Student: The target is a bacterial phosphoglycerate mutase, with this sequence: MRKIILLCFLFIAMATLQAQESVEKTTTYFLIRHAEKVRENPADKNPDLNERGFQRAENWEKVLQHISFDAIYSTDYKRTLNTVVPISKKLNLAPIIYNPSKVNFELFQLENLGKNVLIVGHSNTIPQFVNGLIKQQKYQEMEDDEFSHLYIVTIKGKENTDLLLYFDF

The starting minibinder is: QSAMDRFFKVAKSLYEQFLEYLDELGPSPATRRARERAEDLMARLARIYRLYQEAKAALEDDDDDDDYR

Predicted complex (target, then binder):
């Protein structure tokens, strides 16, 4: 069974005759925390954005609108989903839900090879996501009042670069 | 452990070996197209496998996600 699958995979790939110039693909991840959230009820585990948070979400659309995103990933929380609503609507690109505690970085990279990807998450998950992509323990958790960070990770083959930018709003 | 886990592990290993084979042949229109098709297929398999893993995890009833800030 496995040998037959192996032969089919190789045969299909080798039967390709159409010429195209081959370029090693670049994958670029853009990673942000959700915008400002309601804090009045500490027992609420799924607070939505507050008024400033909705304004910041609009600002993220302005910042990111000229990037040709192929995918948007969000955790399944009101605050993360609503942070990317403006850019999602602008690009007509619905977010894909991910579980930040169960990220398989190798699968994520295989799935998104050659793509521009927006990832929204949390102050205690986004820096660790960046660290997983770059295979280094470089970034620590964001402060609880930090909403302005943009992490950019570019991966091409075995090479990667990372940048941290700050967008004051 | 599952048949799906073993299948994906084998498929990924073959994909990597195939890419190495293409590198040994060197760049050409044929090898570039073959690489592109293999990469697209592998991306599709990776998505299917991730969805399988998420479905399996949902059956295990994990409720540890309260602490995200």
């Amino acid at each position: 069974m496995r040998k037959i699958i192996l032969l089919c995979f190789l045969f299909i790939a080798m039967a390709t005759l159409q010429a195209q110039e081959s370029v090693e693909k670049t994958t670029t991840y853009f990673l942000i925390r959700h915008a400002e959230k309601v804090r009045e009820n500490p027992a609420d585990k799924n607070p939505d954005l507050n008024e400033r948070g909705f304004q910041r979400a609009e600002n993220w659309e302005k910042v990111l609108q000229h990037i040709s995103f192929d995918a948007i990933y969000s955790t399944d929380y009101k605050r993360t989903l609503n942070t990317v609503v403006p850019i999602s609507k602008k690009l007509n690109l619905a977010p894909i839900i991910y579980n930040p505690s169960k990220v398989n970085f190798e699968l994520f990279q295989l799935e998104n090879l050659g793509k521009n990807v927006l990832i929204v998450g949390h102050s205690n998950t986004i820096p660790q996501f960046v660290n997983g992509l770059i295979k280094q323990q470089k970034y620590q958790e964001m402060e609880d009042d930090e909403f302005s960070h943009l992490y950019i990770v570019t991966i091409k083959g075995k090479e990667n670069t990372d940048l941290l930018l700050y967008f004051d709003f | 452990q599952s048949a799906m886990d073993r299948f994906f592990k084998v498929a990924k290993s073959l994909y990597e070996q195939f890419l190495e084979y293409l590198d040994e042949l060197g760049p050409s229109p044929a090898t570039r197209r073959a690489r592109e098709r293999a990469e697209d297929l592998m991306a599709r398999l990776a998505r299917i496998y991730r969805l399988y893993q998420e479905a399996k995890a949902a059956l295990e009833d994990d409720d540890d996600d309260d602490d995200y800030r």

All structures and binding outcomes here are computed predictions, not measurements.

The first candidate is A46Y. Ala46, in the binder's second helix, rests against target Leu110 and Glu111. How does the substitution alter recognition of the target?

Tutor: Predicted recognition worsens, so the starting design remains the parent sequence. The model cannot place this candidate reliably. A tyrosine ring is probably too large for the space alanine's methyl group occupies.

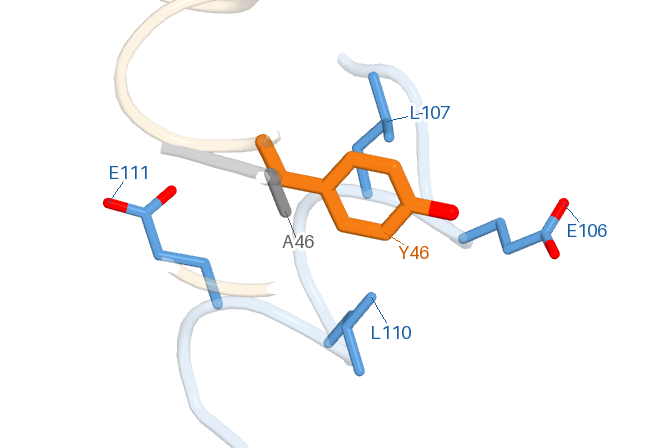
A46Y beside target Leu107, Leu110 and Glu111, with the old side chain gray, the new one orange and target residues blue. Only one of the repeated predictions is pictured each time, with dashes for its possible hydrogen bonds; the text follows the consensus of the predictions, so the two can differ.

Student: In the second helix, Ala43 meets target Glu111, and Gln53 grazes target Asn104 and Leu107. Tyr68, in the binder's tail, lies against target Tyr77, Pro100, His122 and Thr125, with a backbone hydrogen bond to Arg79. What verdict would you give A43M/Q53D/Y68K?

Tutor: Unfavourable; predicted binding drops sharply. No dependable complex emerges. Crowding at position 43 or losing the ring at 68 could be responsible, but their effects cannot be separated.

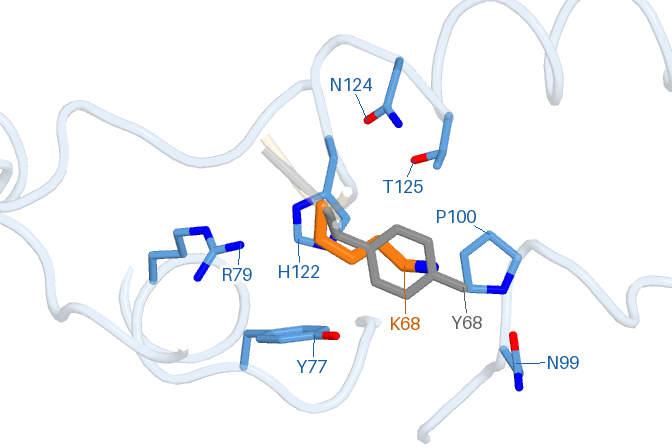
Y68K with target Tyr77, Arg79, Pro100 and His122.

Student: Also in the second helix, Arg32 contacts target Gln20 and Glu21, hydrogen bonding to the former's backbone. Binder Arg37 has no stable partner, and Arg47 leans on target Glu111. Does R32D/R37S/R47Q damage the interface?

Tutor: Yes, predicted binding suffers badly, and the binder's position becomes uncertain. Removing three positive charges and adding a negative one may make it harder to approach the target's glutamates.

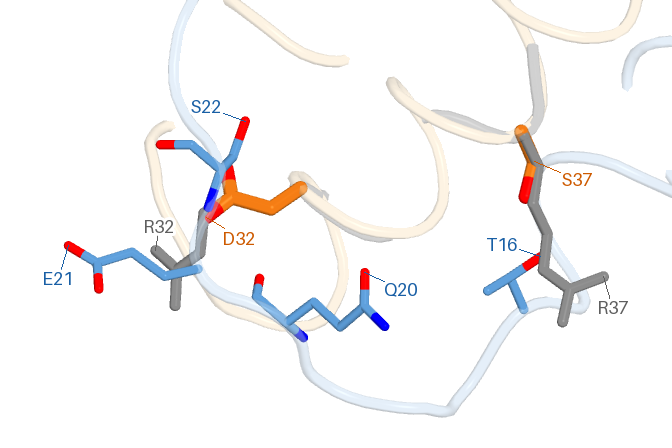
R32D/R37S laid onto the parent's pose, near target Gln20, Glu21 and Ser22.

Student: R32H/R69F changes that same Gln20 contact and the binder's terminal residue. Arg69 hydrogen bonds through its backbone to target Arg33, His34, Ser123 and Asn124, and forms a salt bridge with Glu141. Does this tighten or loosen the modelled complex?

Tutor: It loosens the modelled complex, leaving no trustworthy arrangement to inspect. Phenylalanine may be a poor match for such a polar site, though the histidine could also contribute.

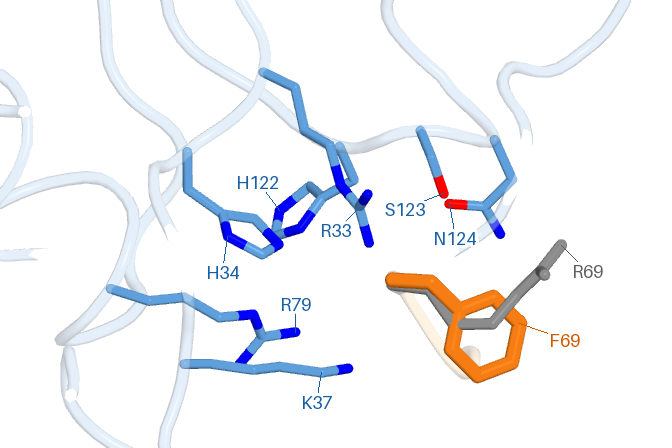
R69F among target Arg33, His34, Ser123 and Asn124.

Student: The binder's own Arg33, in the second helix, touches target Gln18 and hydrogen bonds to its backbone. Binder Leu41 makes no lasting contact, while Tyr68 sits against target Tyr77 and His122. Is R33Q/L41Y/Y68N an upgrade over the parent sequence?

Tutor: No, it's a large predicted downgrade, without a settled binding mode. Asparagine may replace the ring's packing poorly, or the bulkier Tyr41 may disturb the binder's fold.

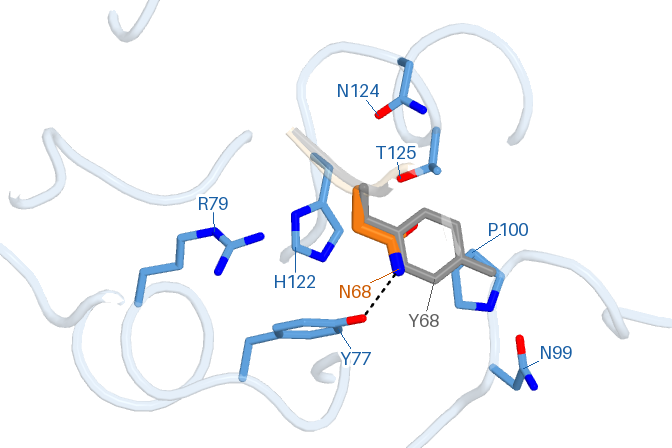
Y68N with target Tyr77, Pro100, His122 and Thr125.

Student: Lys12, in the first helix, forms a salt bridge with target Glu106 and touches Leu110. In the tail, Asp66 has no regular partner and Arg69 pairs with target Glu141. How does K12L/D66S/R69Q alter recognition?

Tutor: Predicted recognition is essentially unchanged, so the parent stays. Both salt bridges disappear, but Leu12 still meets target Leu110, and Ser66 remains free. Gln69 keeps backbone hydrogen bonds to target Arg33, His34 and Asn124 and adds a hydrogen bond to Lys37. This suggests that a polar residue preserving most of those backbone bonds can stand in for arginine.

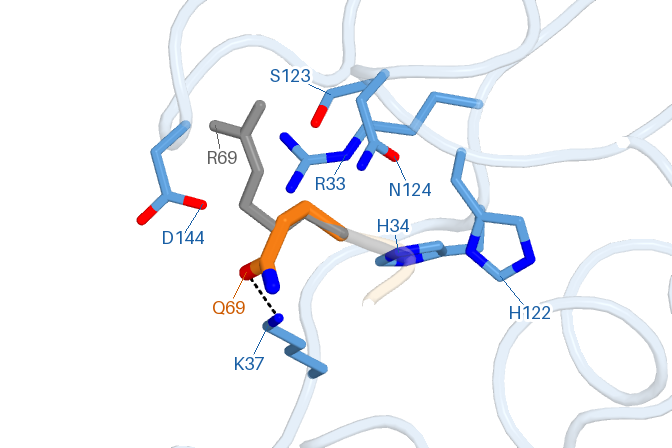
R69Q with target Arg33, His34, Lys37 and Asn124.

Student: Along the second helix, Ala43 contacts target Glu111, Gln53 skims target Asn104 and Leu107, and Glu54 just reaches target Ile97. What is your verdict on A43S/Q53V/E54V?

Tutor: Unfavourable; computed binding falls steeply, and the model finds no convincing fit. Serine and valine favour helices less than the residues they replace, so the contact helix may be destabilised.

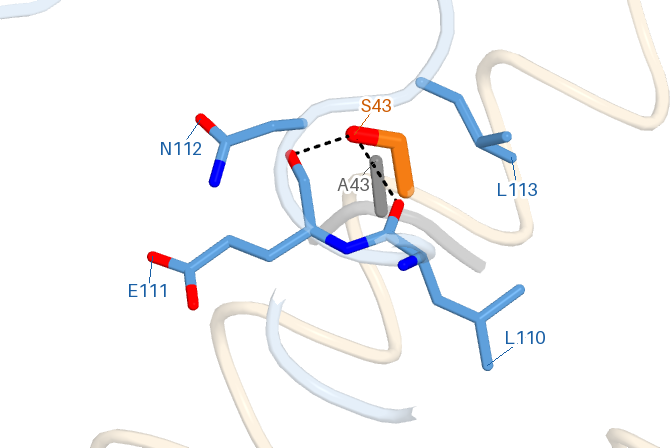
A43S near target Leu110, Glu111 and Leu113.

Student: Binder Arg32 and Arg33 hydrogen bond to the target backbone at Gln20 and Gln18, respectively. Can you tell me whether R32M/R33K damages the interface?

Tutor: No, binding is predicted to hold, although the candidate is not adopted. Met32 only brushes target Ser22, and Lys33 has no consistent partner. Both hydrogen bonds go, so they appear dispensable.

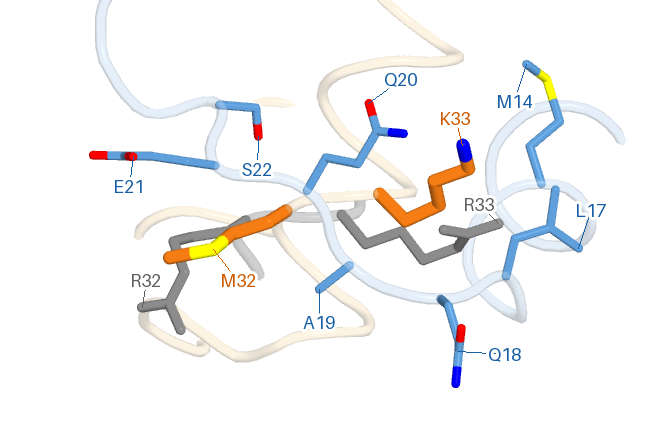
R32M/R33K beside target Gln18, Gln20 and Ser22.

Student: Ala34, in the second helix, has no persistent contact with the target. In the model, does A34S tighten or loosen the complex?

Tutor: It loosens the predicted complex, and the binder's placement becomes unclear. The contacts don't explain this. Serine might weaken the helix or its packing within the binder.

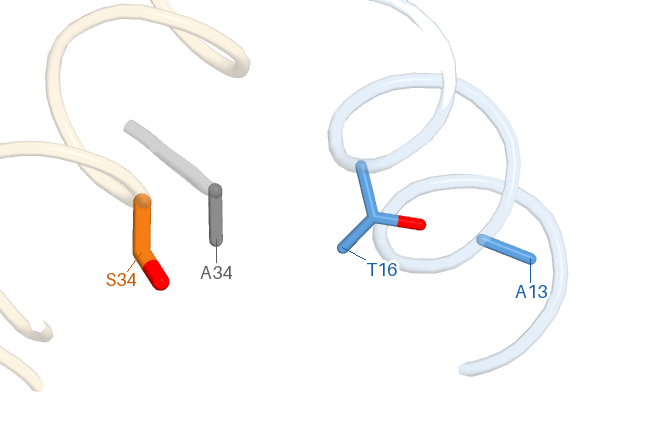
A34S with target Ala13 and Thr16.

Student: In the same helix, Glu36 lacks a steady partner, Glu39 forms a salt bridge with target Lys25 and touches Leu113, and Arg47 meets target Glu111. Is E36I/E39L/R47K an upgrade?

Tutor: No, it's a downgrade in predicted binding, with no reliable structure for the complex. Replacing two acids with hydrophobic side chains may cost attraction to target Lys25, though R47K could matter too.

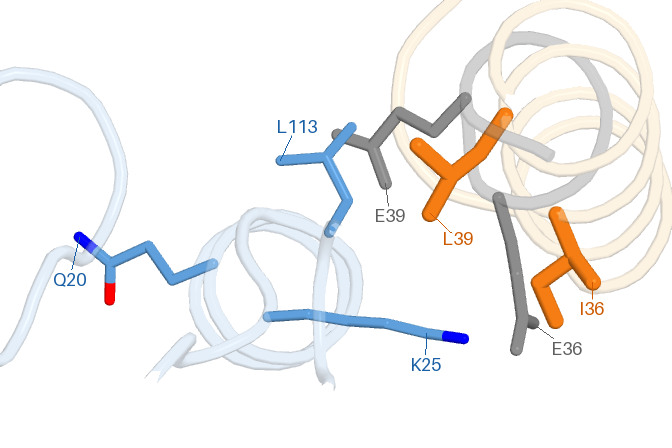
E36I/E39L near target Gln20, Lys25 and Leu113.

Student: Binder Lys12 contacts target Glu106 and Leu110, whereas Asp65 in the tail holds on to nothing on the target. How does K12I/D65N alter recognition?

Tutor: Modelled recognition stays about level, and the parent is retained. Ile12 lies against target Glu106 and Leu107, while Asn65 stays unengaged. The binder shifts, bringing its Tyr15 onto target Leu110 and its Ala46 onto target Leu107, while its Ala43 leaves target Glu111. Again, the salt bridge at position 12 seems replaceable.

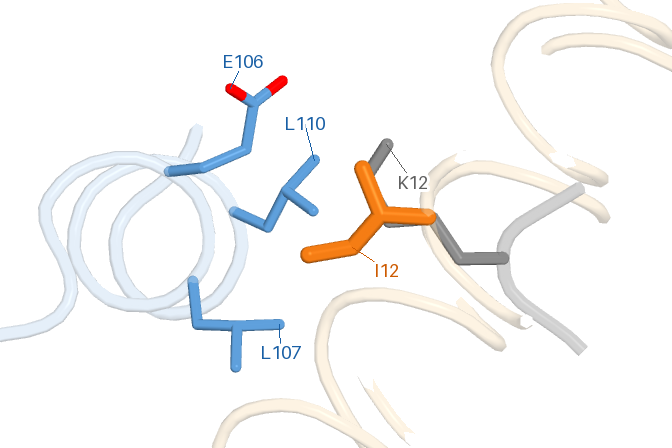
K12I with target Glu106, Leu107 and Leu110.

Student: Neither Leu14 in the first helix nor Glu36 in the second steadily contacts the target, and Asp64 in the tail only grazes target Ser101. What verdict does L14E/E36M/D64N get?

Tutor: Unfavourable; expected binding goes down, and the docking is uncertain. So little direct contact offers no clear explanation. One possibility is that a charge replacing Leu14 disrupts the binder's hydrophobic packing.

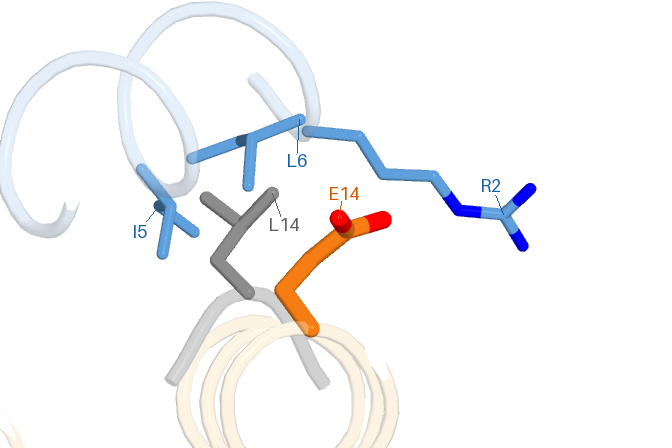
L14E with target Arg2, Ile5 and Leu6.

Student: Asp63 belongs to the tail's run of aspartates and has no stable target contact. Does D63Y damage the interface?

Tutor: No, it is predicted to benefit binding, and this candidate becomes the parent sequence. Tyr63 makes only glancing contact with target Tyr77. Elsewhere, binder Glu16 no longer sits near the like charge of target Glu106, although Lys12 loses its packing there and binder Phe18 leaves target Met14. Reduced repulsion may help, but the contacts explain the gain only partly.

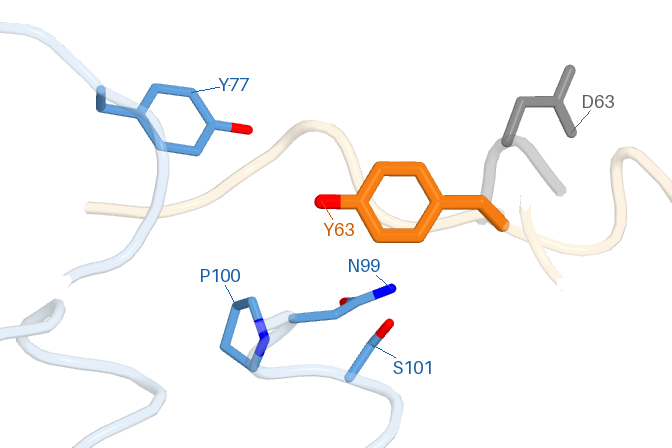
D63Y near target Tyr77, Asn99 and Pro100, with the old binder laid onto the new pose.

Student: In this parent, Arg47 touches target Ile96 and Glu111, Lys56 in the second helix is unengaged, and Tyr68 still meets target Tyr77, Pro100, His122 and Thr125. Does R47K/K56R/Y68P tighten or loosen the complex?

Tutor: It loosens the computed complex and is set aside. Lys47 keeps target Glu111 but loses Ile96, and Arg56 finds no partner. Pro68 retains target Tyr77, His122 and the backbone bond to Arg79. The binder also shifts, separating its Arg50 from target Phe108, its Glu54 from target Asn99 and its Arg69 from target Ser123. These scattered losses may add up.

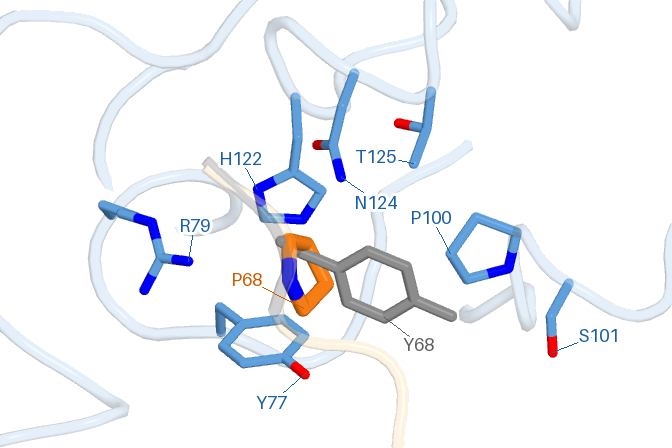
Y68P with target Tyr77, Arg79, Pro100 and His122.

Student: E24A/E36D/Y68P replaces the same tyrosine. Glu24, in the first helix, has no lasting target contact, and binder Glu36 now just reaches target Lys25. Is this an upgrade over the parent sequence?

Tutor: Yes, it's a predicted upgrade, and all three substitutions carry forward. Asp36 forms a salt bridge with target Lys25, while Ala24 stays out of contact. Pro68 again holds target Tyr77, His122 and Arg79, and binder Arg69 again loses a bond to target Ser123. The new salt bridge plausibly helps, though it isn't tested alone. Since proline appears in both a loss and a gain, its companions probably decide the difference.

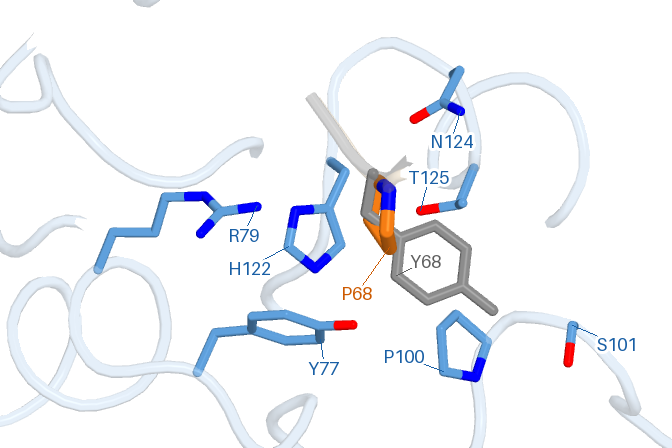
Y68P beside target Tyr77, Arg79, His122 and Thr125.

Student: Binder Ala43 still sits against target Glu111. How does A43E alter recognition?

Tutor: Predicted recognition worsens greatly, with no credible placement of the binder. Glutamate likely brings both excess bulk and a repelling charge to target Glu111. The candidates carrying methionine or serine here also fare badly, though both include other substitutions.

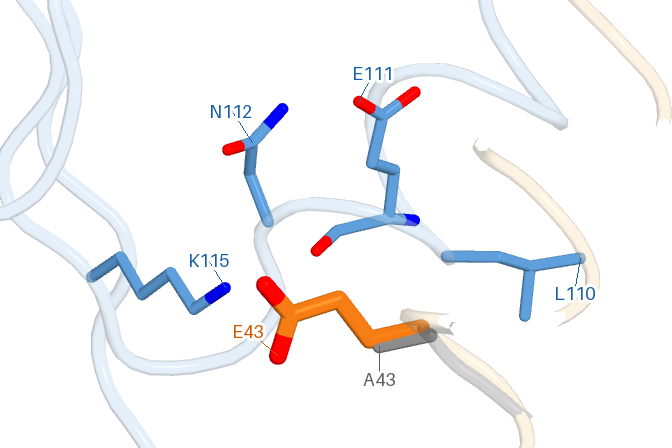
A43E laid onto the parent's pose, near target Leu110, Glu111 and Lys115.

Student: In the second helix, Arg35 now contacts target Ser22, and Ala46 nestles against target Leu110 and Glu111. What verdict would you give R35M/A46T?

Tutor: Unfavourable; modelled binding goes far down, and the complex is poorly defined. Threonine's branched side chain may crowd a close contact, consistent with A46Y, but R35M may share the blame.

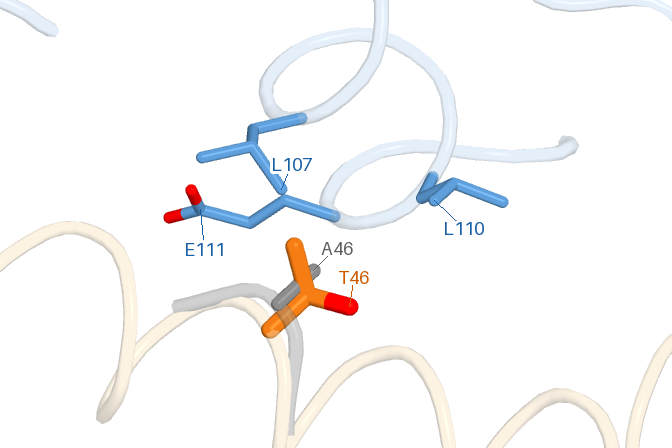
A46T laid onto the parent's pose, beside target Leu107, Leu110 and Glu111.

Student: In the first helix, Phe8 lies against target Leu107, and Tyr21 has no regular target partner. Does F8Y/Y21F damage the interface?

Tutor: No, binding is expected to benefit, and both substitutions are kept. Tyr8 preserves the contact with target Leu107, and Phe21 remains off the interface. One ring gains a hydroxyl and the other loses one, but the contacts don't reveal why that helps.

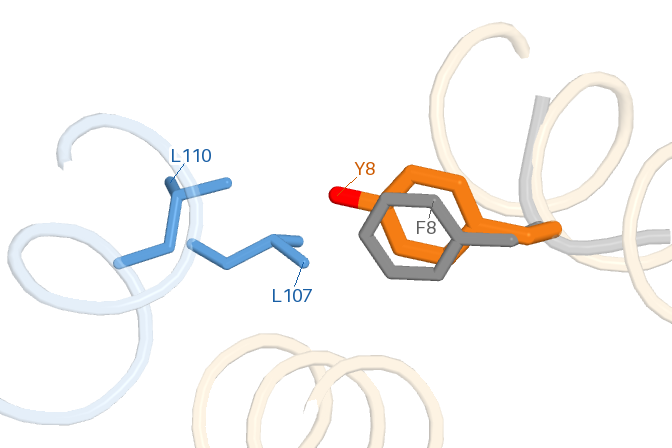
F8Y with target Leu107 and Leu110.

Student: Which design is best overall?

Tutor: The one carrying F8Y/Y21F/E24A/E36D/D63Y/Y68P. Its predicted binding is far better than the starting design's, and its interface is modelled with confidence. Its sequence is: QSAMDRFYKVAKSLYEQFLEFLDALGPSPATRRARDRAEDLMARLARIYRLYQEAKAALEDDYDDDDPR

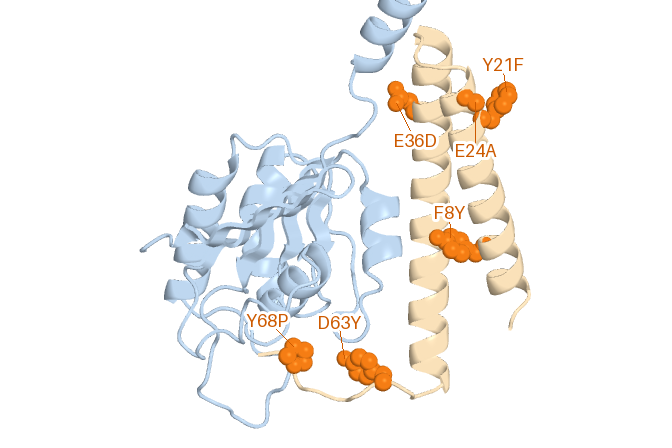
The whole final complex, with the target pale blue, the binder pale orange and side chains that differ from the start as orange spheres.

Student: What does this target want from a binder?

Tutor: The predictions favour a helix fitted closely against target Leu107, Leu110 and Glu111, with small alanines at binder positions 43 and 46. Around them, binder Tyr8 and Tyr49 cover target Leu107 with aromatic rings, and binder Met42 meets target Leu110. Long, positive side chains suit positions 47 and 50, beside target Glu111, while acids at 36 and 39 pair with target Lys25.

The tail supplies another anchor, largely through backbone hydrogen bonds from positions 67 to 69 to target Arg33, His34, Arg79 and Asn124. The favoured designs have tyrosine at 63, a ring at 68, either tyrosine or proline, and a polar residue such as arginine at 69. Binder positions 12, 32 and 33 tolerate some change.

The predictions argue against bulk at 43 or 46, and against an acid facing target Glu111. More tentatively, avoid hydrophobic replacements for the acids near target Lys25, and residues that could weaken the second helix, even where it doesn't touch the target.